The target was a methyltransferase domain-containing protein from Pseudomonadota, possibly a single domain of it.

Target sequence: MAHQGDENMSNHTNVNFLETGNDETERLALEECIKRQRFDQRVSVLVIPAGRCELAIKFARLGAQVVAADLASWRSEVDGRILANGQHDNITYLEGSVSHFPENPPGEPFDIIVIRRGLCHMPYEQARRAVRQLLLNLKIGGRLYVSILGLHSELSDHYADTEVPVEQRFAKLSPALIKKYGITGEVCLYTERNLFMLLLDAGASVLRTLTTTHGNVKAVAVRV

Starting nanobody, numbered sequentially along the chain: DVQLVESGGGLVQPGGSLRLSCAYSGSISGIYATDWYRQAPGKERELVAGISRSYITGADSTNYADSVKGRFTISRDSAKNTVYLQMNSLKPEDTAVYYCNARKWVGGRFENYWGQGTQVTVSS

Predicted starting complex, target first:
């Protein structure tokens, strides 16, 4: 259970196309980084999961101090990419996940936290607690950018928990979609309202939510 | 300031073994990761092995480049402030200068420390 769930939290699968296209939240997070630039203090960013580290590298090129958190199994590949891009001094890899993130990590407090997909790989109540923990590592006034798998997407085709309240929704995708996307564990699929309430109940102020054309749900939130 | 002192390099025959040591001294509080890199002539520096705290398990986590898995072992002795790289079944392609790197988080800053390197030569 823990092994499969943690690996499904990573952006190393083919699910990235469901989260990209015109990736407005990634763009907004990079723009926020630019707005926060100061001579005497670097913008501090957490990207979790790290994925292929492409977003972390973009932040680092803007001058940010970046923590990229993911599983141990990806460290060698990701560190290689960081070194090849000349970012060894600006990006640190941390073995951690949204479900097992330290209370006082290197890099805290963060100006910006970006979560791509990981929260859907756990039950709703666990995701709420994970967000609350991450908010403790975010500055007051810091921003949280979330992308999550949507209920109103192709992923709901033959999904057993389509009609189940979000607090109890946690099921495998159809066998065809498991093969197509490599998502083998249970997921909780979200509506915009589900993500809004998750963030609100975790203690964040929600600035916006949106649903992409592919049905992914995204949000921008602030620690208040 | 942190100082890293590497030792244990040398000349060895193929199939032989060496143990590298990276001892740190000075202001070592806040070091959360120690890695070994190597650089052969005309090649880019590459990660060989790393050891850091896992926030998933709460224990030390180790990572290895594919080229050294099963042959090299990284370990840490906290009482001696030393990280070791045990290198077994050495091959000519392991010939390189090996560098120790320590990463530290303190006072709101990431700090990155490199040793001077130790030469490993695998030749008959």
């Amino acid at each position: 259970m823990a092994h499969q769930g943690d690996e499904n939290m990573s952006n190393h699968t083919n699910v990235n196309f469901l989260e990209t296209g015109n990736d407005e939240t990634e763009r907004l997070a990079l723009e926020e980084c630019i707005k926060r630039q100061r001579f005497d203090q670097r913008v501090s960013v957490l990207v979790i999961p790290a994925g292929r580290c492409e977003l972390a590298i973009k932040f680092a090129r803007l001058g940010a101090q970046v923590v990229a958190a993911d599983l141990a199994s990806w460290r060698s590949e990701v560190d290689g990419r960081i070194l090849a891009n000349g970012q060894h001094d600006n990006i640190t890899y941390l073995e951690g996940s949204v479900s097992h993130f330290p209370e006082n990590p290197p890099g805290e407090p963060f100006d910006i936290i970006v979560i791509r997909r990981g929260l859907c790989h756990m039950p709703y109540e666990q995701a709420r607690r994970a967000v609350r923990q991450l908010l403790l590592n975010l500055k007051i006034g810091g921003r949280l950018y979330v992308s999550i798998l949507g209920l109103h997407s192709e992923l709901s085709d033959h999904y057993a928990d389509t009609e189940v309240p979000v607090e109890q929704r946690f099921a495998k995708l159809s066998p065809a979609l498991i093969k197509k996307y490599g998502i083998t564990g249970e997921v909780c699929l979200y509506t915009e309202r589900n993500l809004f309430m998750l963030l609100l109940d975790a203690g964040a102020s929600v600035l916006r939510t949106l649903t992409t054309t592919h049905g992914n749900v995204k949000a921008v939130a602030v620690r208040v | 300031d942190v100082q890293l002192v590497e030792s244990g390099g040398g000349l060895v025959q193929p199939g032989g073994s060496l143990r590298l040591s990276c001892a740190y001294s000075g202001s070592i509080s806040g070091i959360y990761a120690t890695d070994w890199y190597r650089q052969a002539p005309g090649k880019e520096r590459e990660l060989v092995a790393g050891i850091s705290r896992s926030y998933i398990t709460g224990a030390d986590s180790t990572n290895y480049a594919d080229s050294v898995k099963g042959r090299f072992t990284i370990s840490r002795d906290s009482a001696k402030n030393t990280v070791y790289l045990q290198m077994n079944s050495l091959k000519p392609e392991d010939t390189a200068v090996y560098y120790c790197n320590a990463r530290k988080w303190v006072g709101g800053r990431f700090e990155n420390y490199w040793g001077q390197g130790t030469q490993v030569t695998v030749s008959s």

All structures and effects on binding described here were computed predictions rather than measurements.

## Design 1: Y55R and F110L

In the nanobody's CDR2, Y55 lay against target L94 and P102 and formed a backbone hydrogen bond with target E95. In CDR3, F110 covered target Q65, V67, T92, P106 and G107. Predicted affinity fell sharply when both were replaced, and the complex could not be modelled reliably. Placing a charge on one largely nonpolar patch while removing a ring from another may have been responsible, but the effects were not separated.

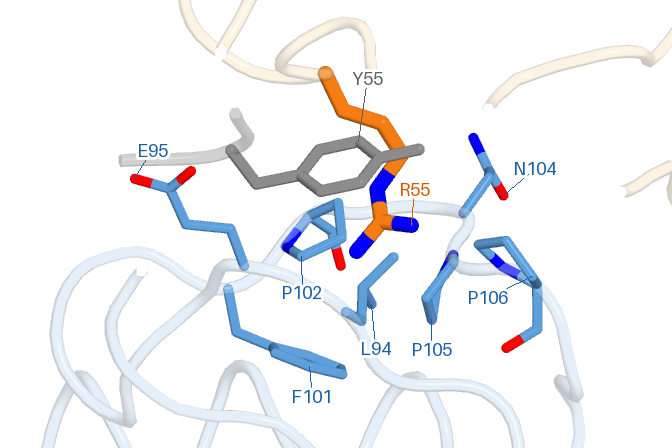
Y55R overlaid on the parent pose near target L94, E95, P102 and P106, with the old side chain in gray, the new one in orange and target residues in blue. Throughout, dashed lines are the polar contacts of just the one model drawn; a bond that most other predictions lack is treated as absent in the text.

## Design 2: D35S

Binder D35, in CDR1, formed a salt bridge with R75 on a target helix. Serine at this position was predicted to be severely damaging. No dependable binding mode emerged, probably because a short, neutral side chain could not balance the arginine's charge.

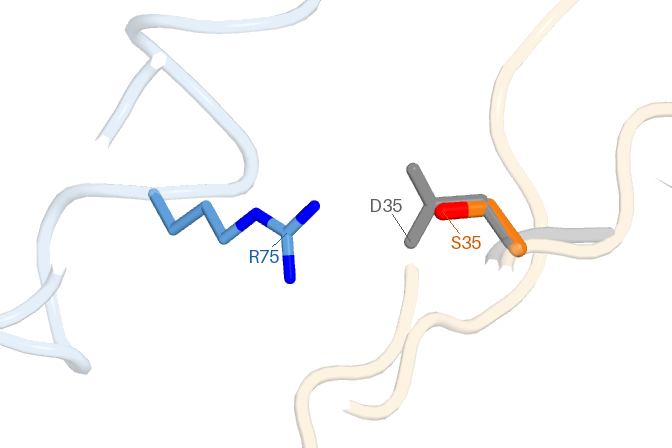
D35S overlaid on the parent pose beside target R75.

## Design 3: D35T

The aspartate paired with target R75 was next replaced by threonine, which carries a methyl group as well as a hydroxyl. This design ranked far worse than the parent sequence, and its placement was also uncertain. Together, the two replacements suggested that a hydroxyl could not stand in for the carboxylate.

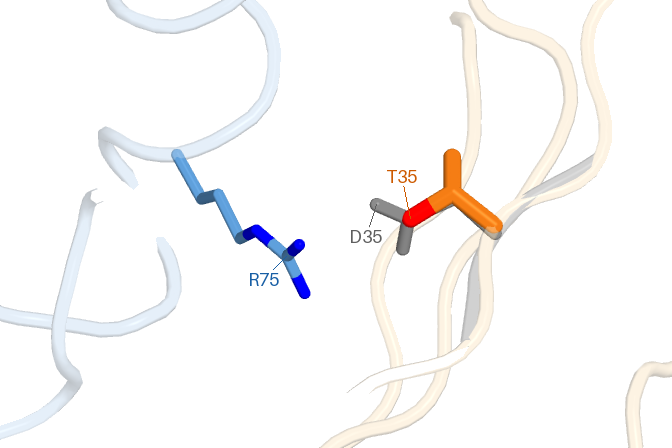
D35T overlaid on the parent pose beside target R75.

## Design 4: Y32H, I56V, R103T and N112S

Binder Y32 (CDR1) hydrogen-bonded to target T92 and touched P106, while I56 (CDR2) rested on target E95, G96 and H100. In CDR3, R103 and N112 both hydrogen-bonded to target H88, and N112 also to D89. The combination was predicted to bind much worse and gave no reliable complex. Every new side chain was smaller, so several contacts may have weakened at once.

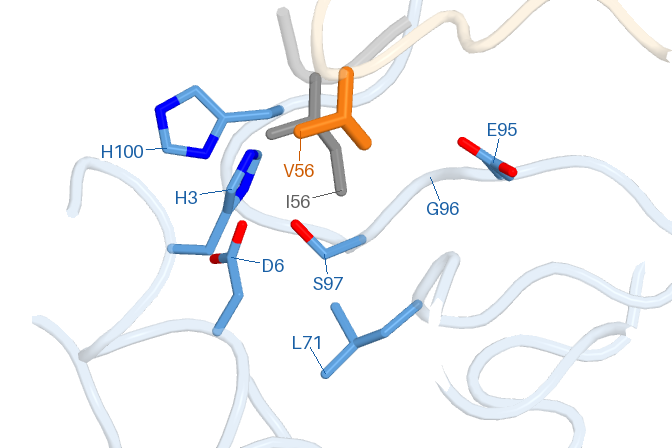
I56V with nearby target residues, including L71, E95, G96, S97 and H100.

## Design 5: S29Y, Y32L, A33T and Y55L

In CDR1, S29 had no lasting target contact and A33 only grazed target R75. Binder Y32 met target T92 and P106, and Y55 met L94, E95 and P102. The design scored far below the parent sequence, with no trustworthy model of the complex. Losing both tyrosines was a plausible cause, although the other replacements could have contributed.

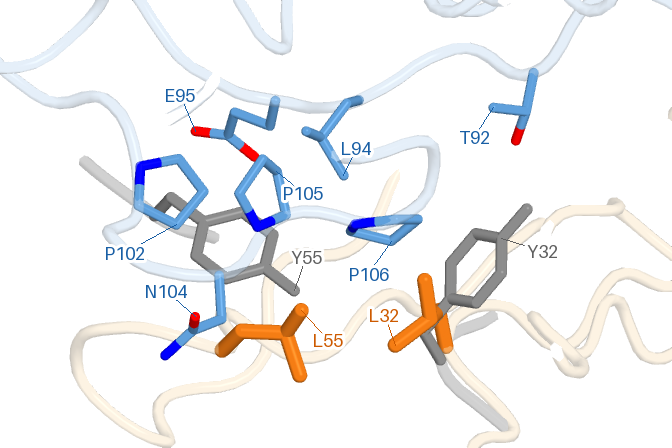
Y55L and Y32L overlaid on the parent pose near target T92, L94, P102 and P106.

## Design 6: A33S

Binder A33, at the margin of target R75, was given a hydroxyl. Predicted affinity rose, and this design became the parent sequence. S33 itself still only brushed R75. Elsewhere, framework Y37 moved its hydrogen bond from target H88 to D79, and framework L47 reached target R75. Binder S52 and S54 lost their hydrogen bonds to target R75 and E95, respectively. The benefit may have come from a small resettling of the interface, since no new bond from serine explained it.

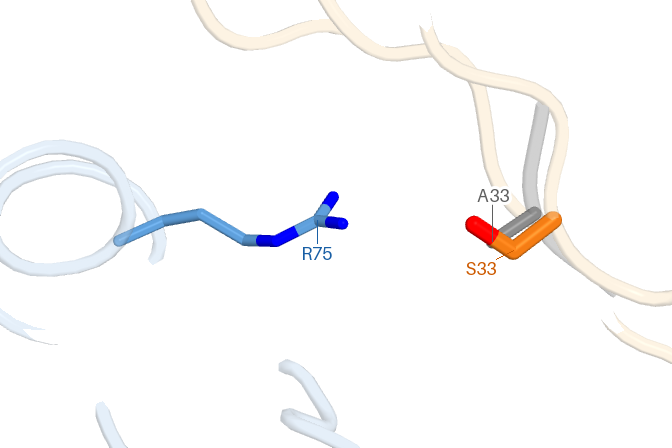
A33S beside target R75.

## Design 7: R103S and F110W

Binder R103 hydrogen-bonded to the side chain and backbone of target H88, but also lay near the like charge of target R75. F110 occupied the patch around target V67 and P106. The paired replacements were predicted to be highly damaging, and the binder could not be placed with confidence. Any relief of repulsion may have been outweighed by lost hydrogen bonds, a poor fit of the larger indole, or both.

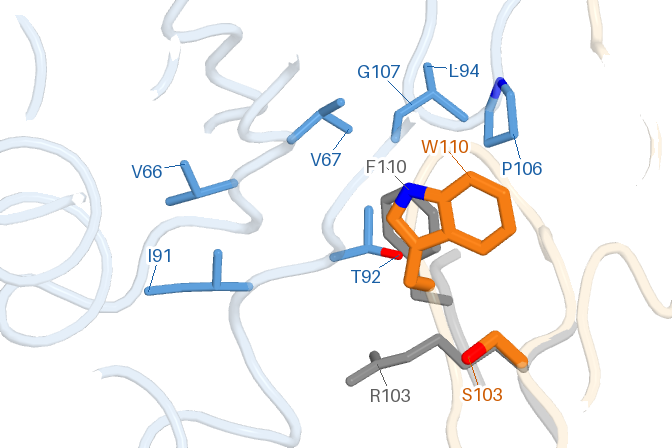
F110W and R103S overlaid on the parent pose near target V67, I91, T92 and P106.

## Design 8: N112H

The amide of binder N112 hydrogen-bonded to target H88 and D89. With histidine in its place, the design ranked worse. H112 touched D89 and bonded to its backbone but no longer engaged H88, while binder R103 gained a bond to the backbone of target I91. The compact amide appeared better suited than a ring to reaching H88.

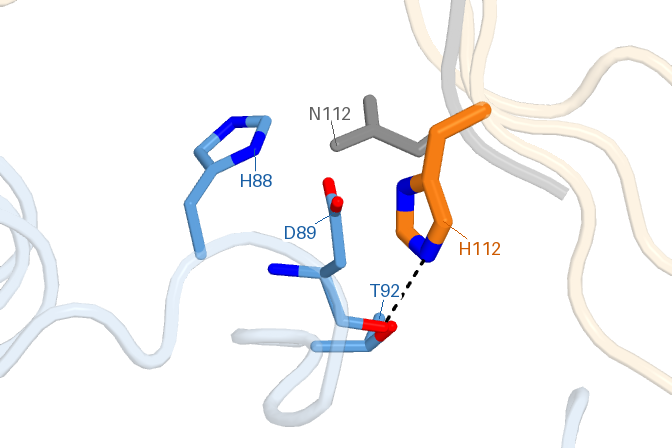
N112H with target H88, D89 and T92.

## Design 9: Y32D, Y55K, G108S and F110W

Binder Y32 contacted target T92 and P106, and Y55 lay against target L94, P102 and P106. In CDR3, G108 skimmed target Q65, near the patch covered by F110. Predicted affinity dropped steeply, and no convincing complex was obtained. Charges at 32 and 55 probably suited the leucine and proline surface poorly, though the CDR3 replacements may have shared the blame.

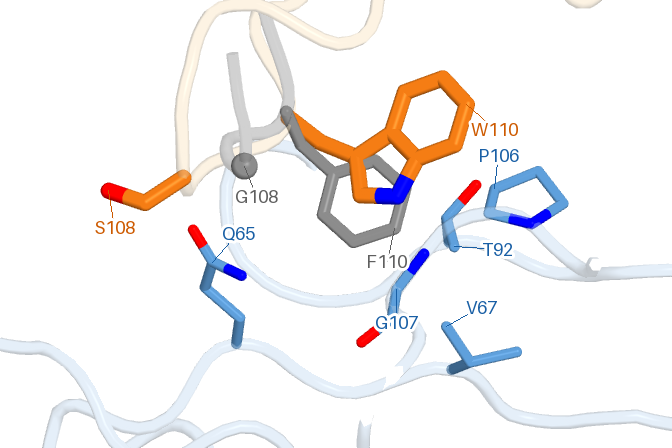
F110W and G108S overlaid on the parent pose near target Q65, V67, T92 and P106.

## Design 10: S29Y, S33V, R53K and G58P

Of these binder residues, S33 lightly touched target R75, whereas S29 and the CDR2 residues R53 and G58 made no persistent contact. The design scored below the parent sequence. The new side chains added no contacts, but binder Y37 returned from target D79 to H88, and L47 left target R75. This partly reversed the rearrangement seen with A33S, making S33V a reasonable but unproven suspect.

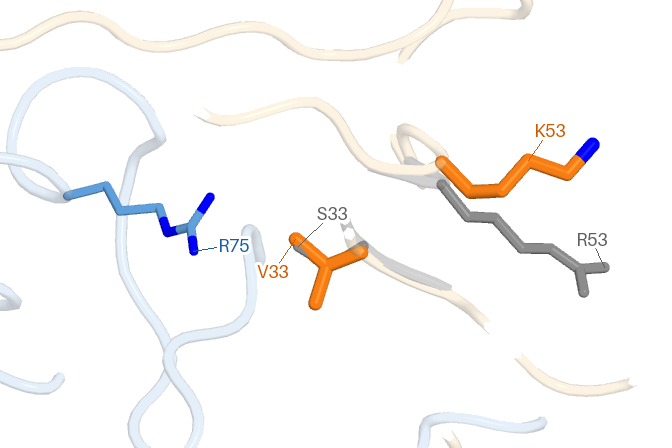
S33V and R53K, with target R75.

## Design 11: Y55I

Binder Y55, lying against target L94, P102 and P106, was replaced on its own. The isoleucine variant was predicted to bind worse. The binder shifted on the target, and I55 kept no stable contact. Hydrophobicity alone was evidently insufficient, perhaps because a short, β-branched side chain could not reach across this patch.

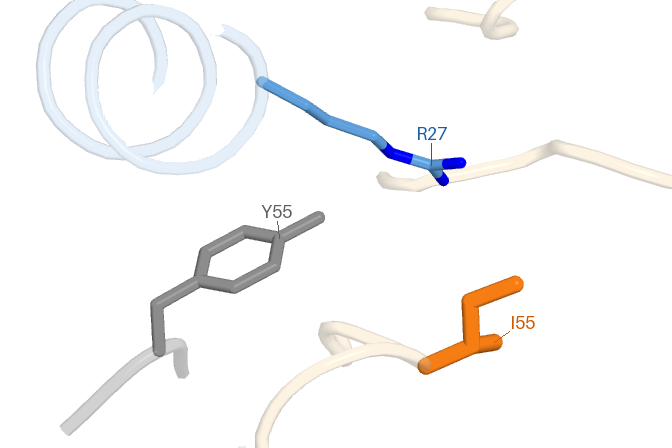
Y55I with target R27, the parent binder being overlaid on the new pose.

## Design 12: Y32F and R53K

Binder Y32 hydrogen-bonded to target T92 and touched P106, while R53 had no regular partner. These conservative replacements were predicted to be advantageous, and both were carried into the new parent sequence. F32 lay against target T92, L94 and P106, and K53 just reached target E95. Binder S54 regained its hydrogen bond to E95, as did the backbone of Y55. The tyrosine hydroxyl was therefore dispensable in this setting. Better nonpolar contact and a better seated CDR2 could each have helped, and neither replacement could be credited alone.

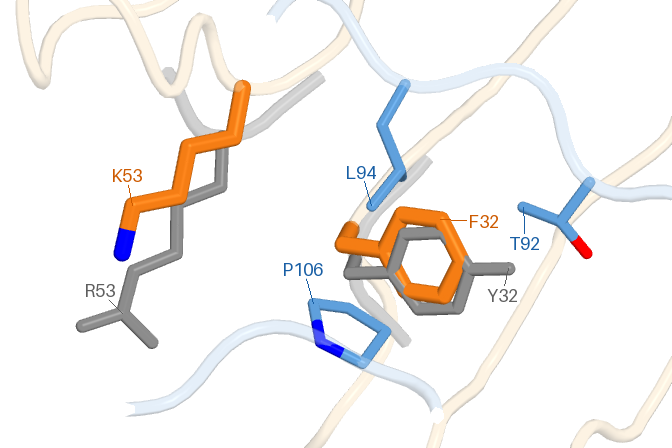
Y32F and R53K, with target T92, L94 and P106.

## Design 13: F32I

The ring of binder F32, which touched target T92, L94 and P106, was exchanged for an aliphatic side chain. The replacement was predicted to be tolerated, with essentially no change, and the parent sequence was kept. I32 retained only P106, while binder I56 traded contact with target S97 for L71. A nonpolar side chain against the proline appeared to be enough here.

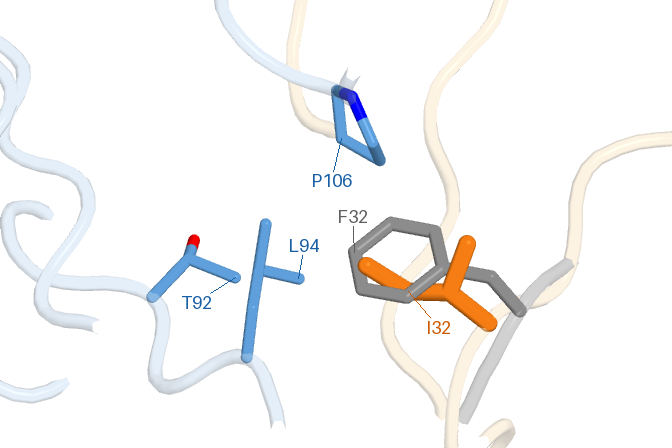
F32I with target T92, L94 and P106.

## Design 14: F32I, Y55M, T57S and G58P

F32I, at the target T92, L94 and P106 patch, was combined with three CDR2 replacements. Binder Y55 touched target L94, P102 and P106 and bonded to the E95 backbone, while T57 and G58 made no lasting contact. This design scored above the parent sequence and replaced it.

M55 kept L94, P102 and the backbone bond, gave up P106, and reached target G96 and F101. I32 touched only P106, and S57 and P58 remained without partners. Binder S61, R103 and N112 lost hydrogen bonds to target E95, H88 and D89, respectively. As F32I alone had been neutral, the gain probably arose in CDR2. Flexible methionine may have fitted the hydrophobic patch more closely, or proline may have stiffened the loop, but neither was tested alone.

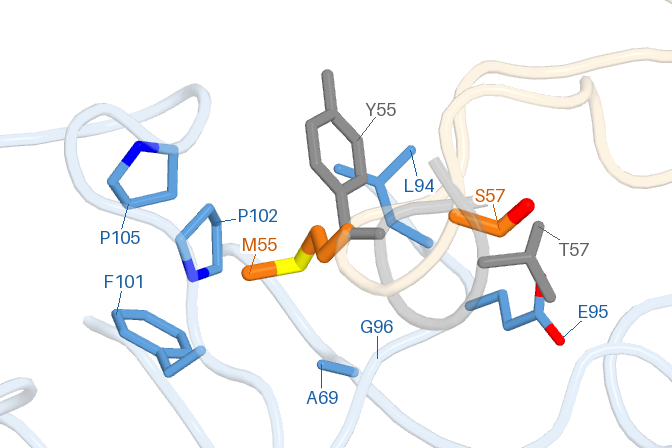
Y55M and T57S, with target residues including L94, E95, G96, F101 and P102.

## Design 15: F110L

Binder F110, still spanning target Q65, V67, T92, P106 and G107, was replaced by leucine without other changes. Predicted affinity fell, and the replacement was not retained. L110 lay against target N90, I91 and T92 and bonded through its backbone to Q65, but left V67, P106 and G107. Binder R103 lost a hydrogen bond to target T92, and gains elsewhere, including a bond from binder N63 to target R75, did not compensate. The flat phenyl ring seemed to bridge the target's strands and loop in a way that leucine could not.

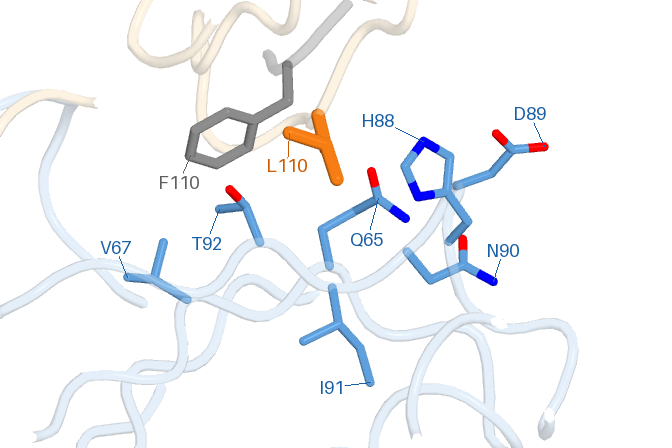
F110L with target residues including Q65, V67, N90, I91 and T92.

## Final sequence and preferences of the target

Design 14 was the best overall. It carried Y32I, A33S, R53K, Y55M, T57S and G58P, had a confidently modelled interface, and was predicted to bind far better than the starting nanobody.

Final sequence: DVQLVESGGGLVQPGGSLRLSCAYSGSISGIISTDWYRQAPGKERELVAGISKSMISPADSTNYADSVKGRFTISRDSAKNTVYLQMNSLKPEDTAVYYCNARKWVGGRFENYWGQGTQVTVSS

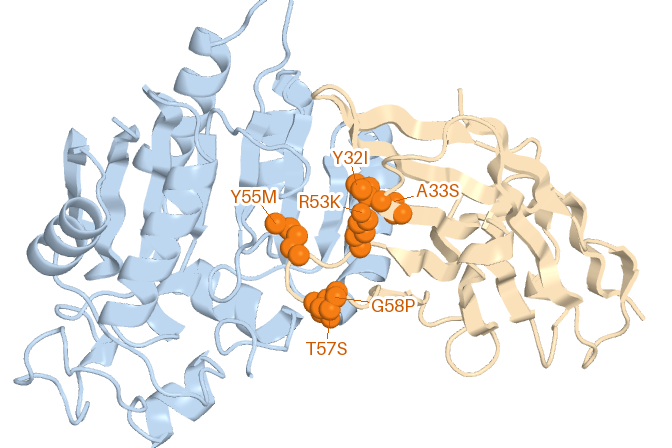
The final complex, with the target in pale blue, the binder in pale orange and side chains that differ from the start as orange spheres.

The predictions favored an aspartate at binder position 35 to pair with target R75, with a small serine nearby at 33. They also favored hydrophobic coverage of the target's strands and proline-rich loop. This came from phenylalanine at 110 over V67, T92 and P106, isoleucine or phenylalanine at 32 against P106, and a long, uncharged side chain at 55 against L94 and P102, methionine in the best design.

Polar contacts flanked these patches. Binder S54 and the backbone of residue 55 bonded to target E95, while Y37, N101, R103 and N112 bonded to target H88. Of the H88 partners, only 112 was tested alone, and asparagine was preferred to histidine.

Single replacements argued against serine or threonine at 35, isoleucine at 55, leucine at 110 and histidine at 112. Charges at 32 or 55, tryptophan at 110 and shorter side chains at 103 occurred only in low-ranking combinations, so the predictions disfavored them with less certainty.